# Changes to a minibinder against a SpoIIAA-like protein from Catalimonadaceae

Target sequence: MKTIEQKVANLLTTNAQVIHDLALDCLSVTLNGFIPLKQLEAVCQHEFAMIQALGLKKCLVDLRGVKVYAPGSQDLIKDVWFPRVKEEGVQYIAFVVPEDVFGQASMNKAHAKSQQAGALQVEHFRTVADAKAWLLQMAVR

Starting binder: SKKLTPKEKEELKKYFEKRSKEMFEAAENYIKENGITDEEEKKEVYEDFILWFKELYKLYKEML

All structures and binding outcomes here were computational predictions, not laboratory measurements.

## L59H

The binder's L59, in helix 2, lay against the target's K109. L59H yielded a far looser predicted binder, and the variant could not be placed reliably. Histidine's polar ring may have been a poor substitute for leucine beside the lysine's hydrocarbon stem.

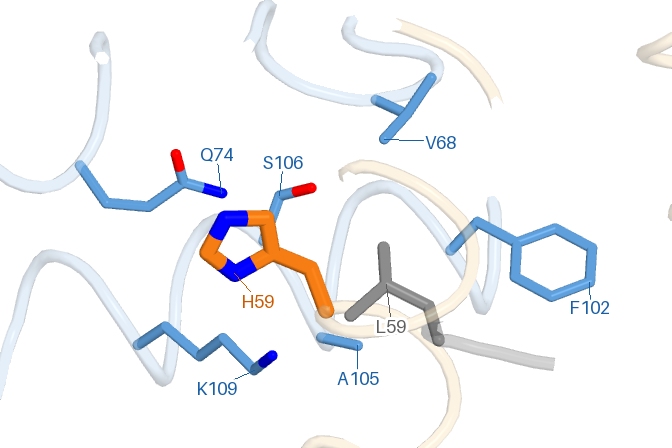
L59H, laid onto the parent's pose near target F102, A105 and K109, with the old side chain gray, the new one orange and target residues blue. Throughout, dashed lines are the polar contacts of just the one model drawn; only those that persist from model to model count as bonds in the text.

## W52F

The binder's W52, in helix 2, touched target loop residues F34, I35, P36, Y69, A70 and P71 and hydrogen-bonded to the backbone of V68 and Y69. With W52F, predicted binding was about unchanged, and the parent sequence stayed. Phenylalanine lost the hydrogen bonds but kept most contacts, while binder E55 took over at target P71. Aromatic packing probably mattered more than those bonds.

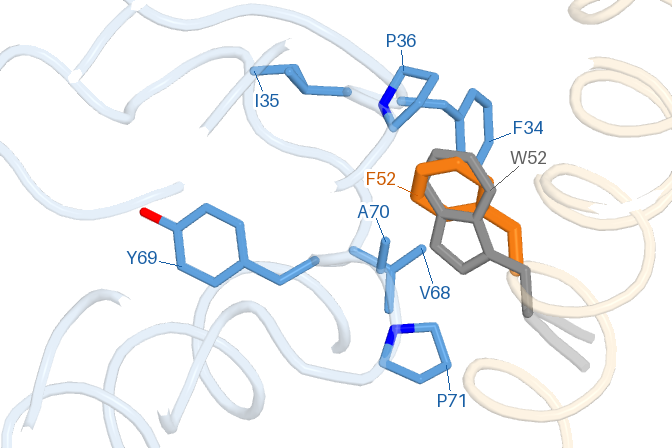
W52F among target F34, I35, P36 and V68 to P71.

## E22K

The binder's E22, in helix 1, rested on the target's F34. When E22K was introduced, predicted affinity fell, and no dependable pose emerged. The charge reversal may have been unfavorable near the target's K67.

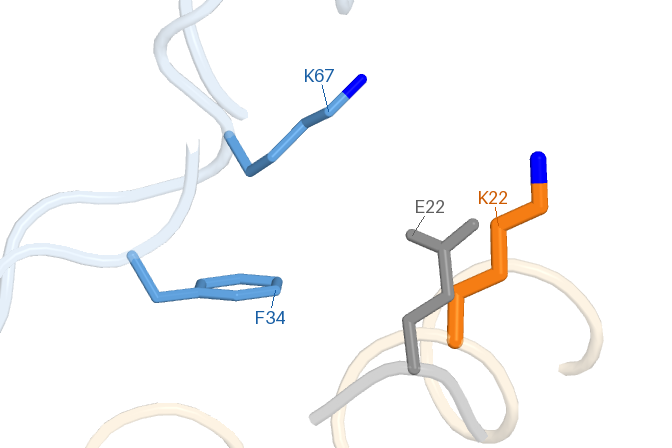
E22K with target F34 and K67.

## Y15H

The binder's Y15, in helix 1, touched the target's V101. Computationally, Y15H bound better and became the parent sequence. Histidine kept that contact, reached target F102 and hydrogen-bonded to target D100. The smaller polar ring may have fitted better where an acidic residue adjoins hydrophobic ones.

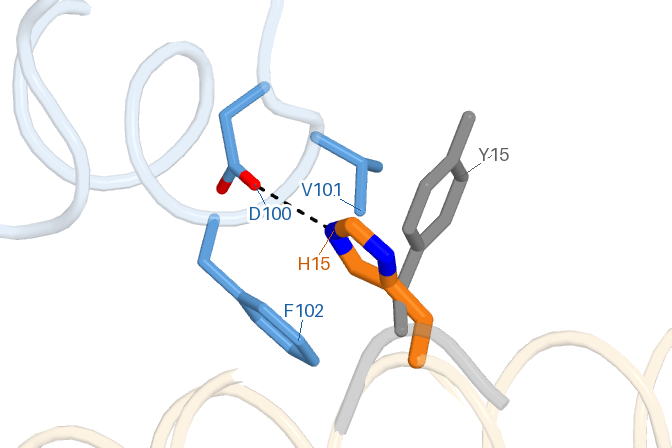
Y15H beside target D100, V101 and F102.

## E22K and K58R

The binder's E22 touched target F34, and its K58, in helix 2, sat near the similarly charged target K109. Together, E22K and K58R yielded a far looser predicted binder. K22 made no lasting contact, R58 still faced a positive charge, and binder R19 stopped packing against target K67. E22K had already hurt alone, but the share due to K58R was not isolated.

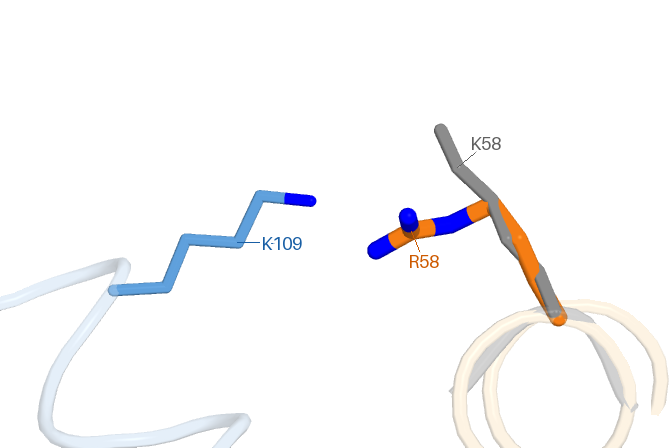
K58R near target K109.

## D48E and F49Y

Neither D48 nor F49, in the binder's helix 2, touched the target consistently. With D48E and F49Y, predicted binding improved, and both were carried forward. E48 only grazed target P36, and Y49 still had no stable contact. The contacts did not explain the gain, and neither change could be credited alone.

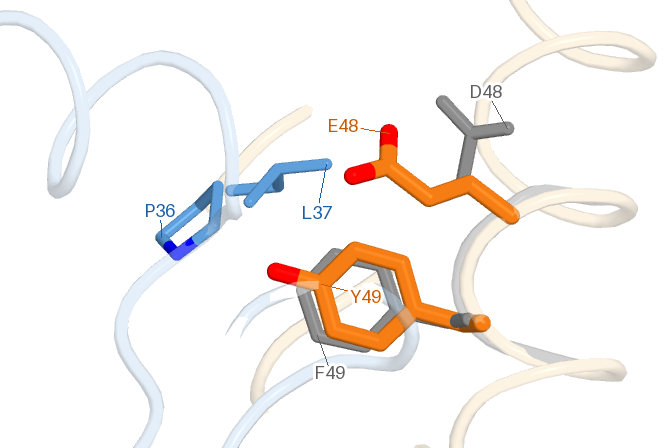
D48E and F49Y with target P36 and L37.

## E22Y

In the current parent sequence, E22 touched target F34 and also formed a salt bridge with target K67. When E22Y was introduced, predicted affinity fell sharply. Tyrosine held neither contact. Together with the lysine result, this suggested a need for negative charge here.

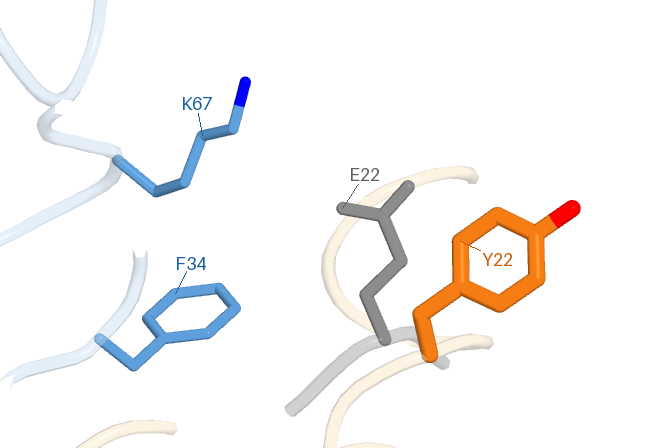
E22Y with target F34 and K67.

## L59D

The binder's L59 now touched A105 and K109 on a target helix. Computationally, L59D bound less well than the parent sequence. Aspartate formed a salt bridge with K109, but binder E62 lost its own bridge to that lysine. The variant apparently gave up hydrophobic packing merely to exchange one ion pair for another.

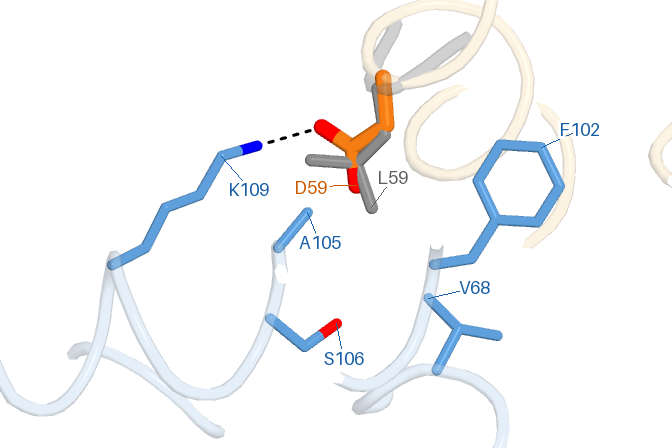
L59D near target F102, A105 and K109.

## L51F

The binder's L51, in helix 2, only brushed the target's P71. L51F yielded a far looser predicted binder. Phenylalanine made fuller contact with P71, so the contacts did not explain the loss, though its bulk may have been hard to accommodate.

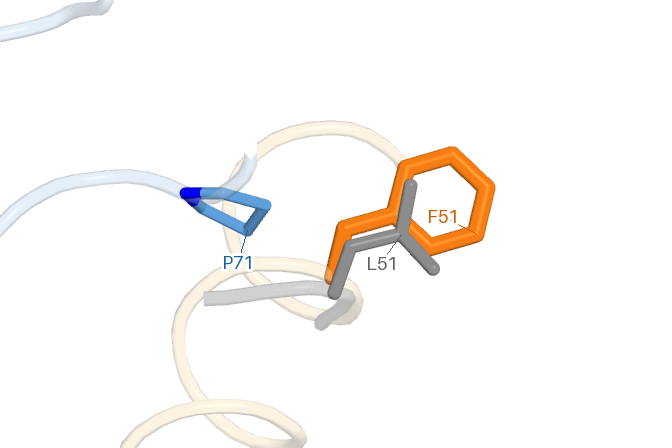
L51F beside target P71.

## L51F and M63Y

The binder's L51 grazed target P71, while its M63, near the end of helix 2, touched target V101 and F102. With L51F and M63Y, predicted binding declined steeply, and the pose was uncertain. L51F alone had caused a large loss, so little could be inferred about tyrosine at 63.

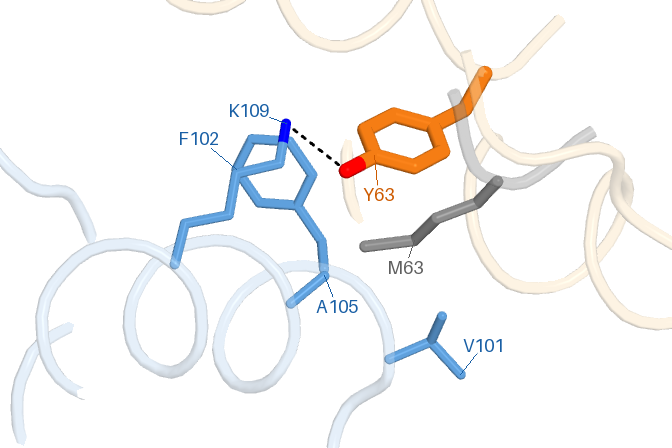
M63Y near target V101, F102, A105 and K109.

## H15Y and L51V

The binder's H15 touched target D100 and F102 and hydrogen-bonded to D100, while L51 skimmed target P71. When H15Y and L51V were introduced, predicted affinity fell. Tyrosine kept histidine's contacts and added target V101, and valine settled against P71. These contacts did not explain the loss. The reversion may have undone the earlier gain, but it was not separated from L51V, and the retained hydrogen bond suggested that histidine's advantage involved more than that bond.

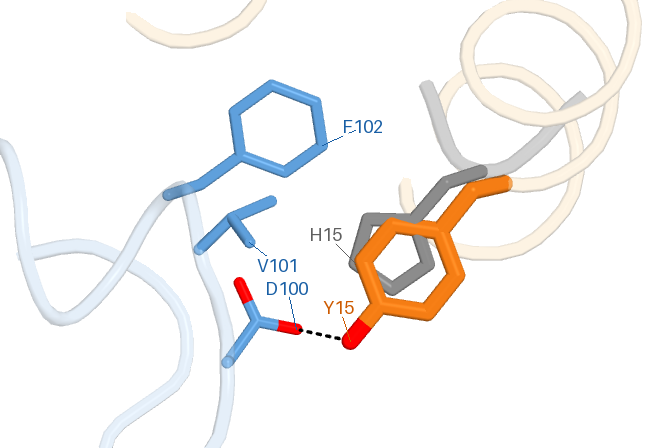
H15Y beside target D100, V101 and F102.

## W52Y

The binder's W52 still lay against the target loops bearing F34 and Y69, hydrogen-bonded to the V68 and Y69 backbone. Computationally, W52Y bound less well than the parent sequence. Tyrosine made the same packing contacts as phenylalanine had, and hydrogen-bonded to the backbone of target I35. Since phenylalanine had been tolerated, albeit in an earlier parent, the hydroxyl may have cost more to bury than its bond repaid.

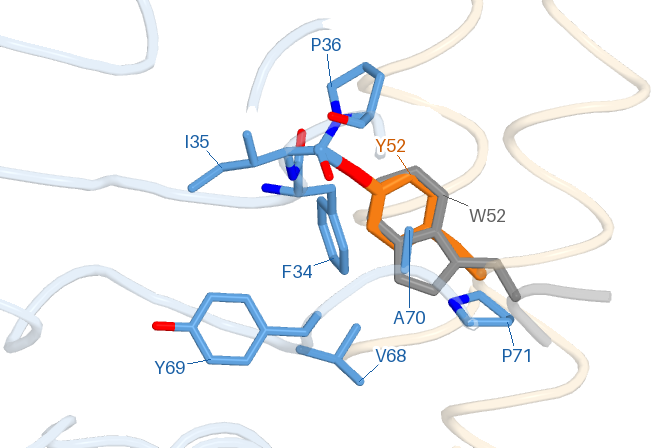
W52Y among target F34, I35, P36 and V68 to P71.

## L59V

The binder's L59 lay against target A105 and K109. L59V yielded a looser predicted binder. Valine touched target F102 instead of either residue. Hydrophobicity alone seemed insufficient, perhaps because valine is shorter than leucine and less suited to a helix.

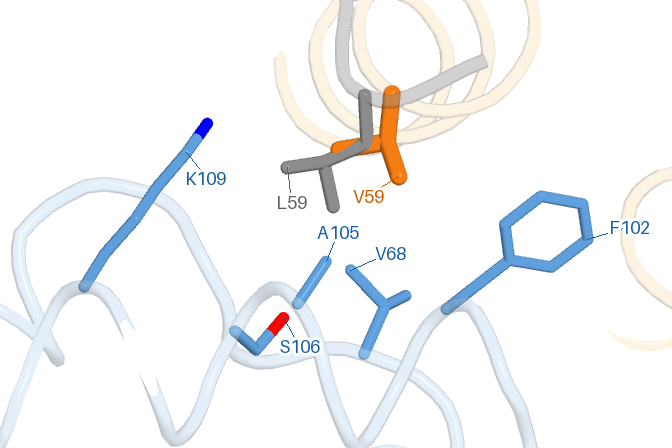
L59V near target F102, A105 and K109.

## R19V

The binder's R19, in helix 1, formed a salt bridge with target D100 but also pressed against the positively charged target K67. With R19V, predicted binding improved greatly, and the variant became the parent sequence. Valine nestled against target F34 and F102, while binder A26 reached F34 and binder Y30 reached target P36. Relieving repulsion and placing a compact hydrophobe against both rings probably outweighed the lost salt bridge, even though binder K18 now approached K67.

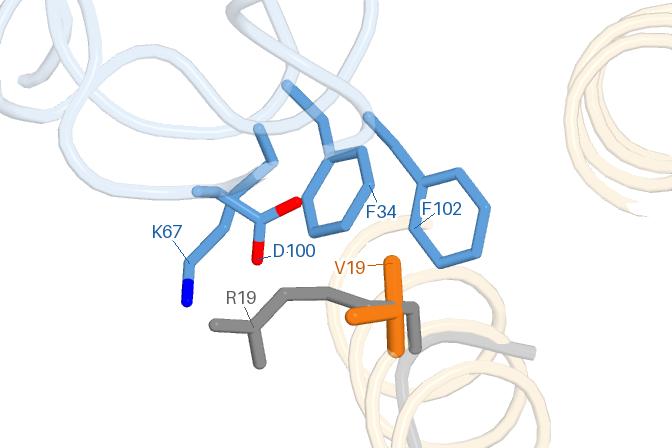
R19V among target F34, K67, D100 and F102.

## L59P

The binder's L59 remained against target K109. When L59P was introduced, predicted affinity fell sharply. Proline made no lasting contact, and the binder shifted: its L12 left target F102, its H15 left target D100, and its Y30 and E33 found new partners. Proline lacks the backbone NH that a helix needs and probably disturbed helix 2.

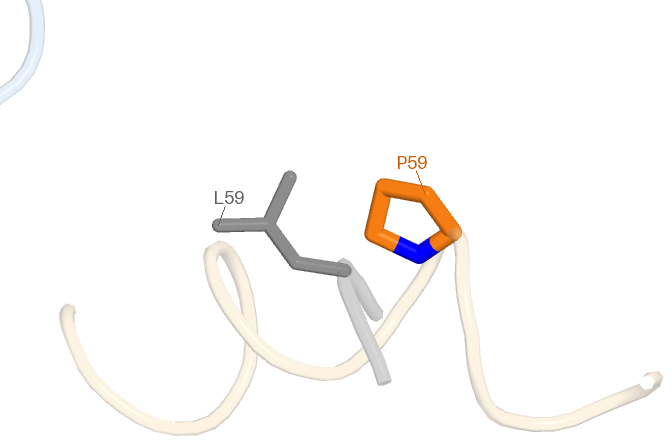
L59P, with the old binder laid onto the new pose and no target residue near enough to draw.

## M63L

The binder's M63 touched target V101 and F102. Computationally, M63L bound comparably to the parent sequence and was not carried forward. Leucine kept both contacts, suggesting that either medium-sized hydrophobe could cover this patch.

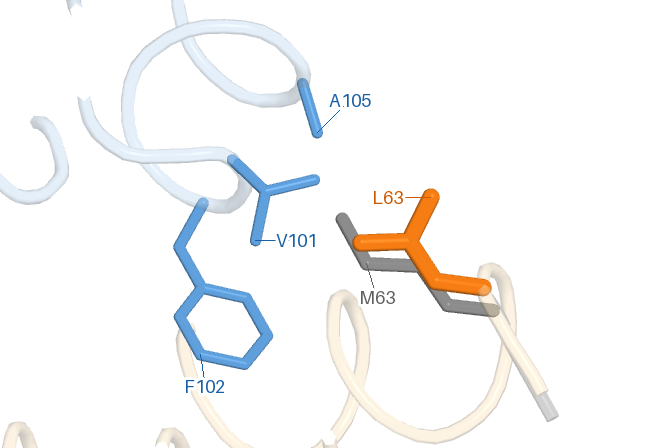
M63L near target V101, F102 and A105.

## Final design

The best design carried Y15H, R19V, D48E and F49Y. It had a confidently modelled interface and was predicted to bind far better than the starting binder.

Final sequence: SKKLTPKEKEELKKHFEKVSKEMFEAAENYIKENGITDEEEKKEVYEEYILWFKELYKLYKEML

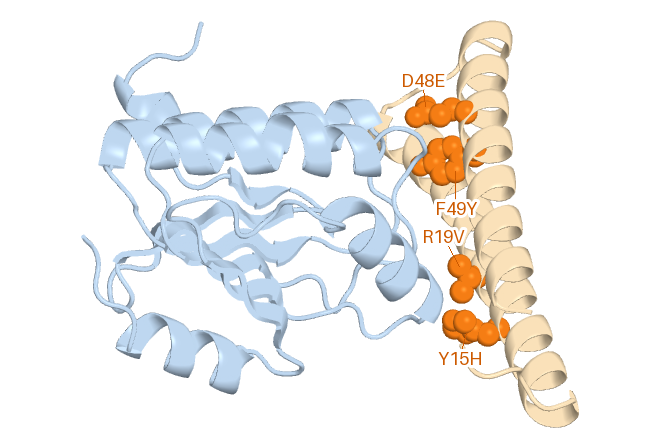
The final complex, with the target pale blue, the binder pale orange and side chains that differ from the start as orange spheres.

## What the predictions favored

The predictions favored hydrophobic coverage of two target phenylalanines. F102 was met by binder L12, H15, F16, L56, Y60 and M63, and F34 by binder E22, M23, A26 and W52, although several of these positions were never varied. Binder V19 touched both rings and was much preferred to arginine.

Against the target loops, binder position 52 favored tryptophan or phenylalanine over tyrosine. Position 59 favored leucine beside target K109, and position 63 accepted methionine or leucine. Among the binder's polar residues, H15 suited target D100, E22 paired with target K67, and E62 paired with target K109. E48 and Y49 helped as a pair, for unclear reasons.

The changes to avoid in the binder were lysine or tyrosine at 22, phenylalanine at 51, and histidine, aspartate, valine or proline at 59. At both 19 and 59, the predictions preferred a well-fitting hydrophobic side chain to one that formed a salt bridge.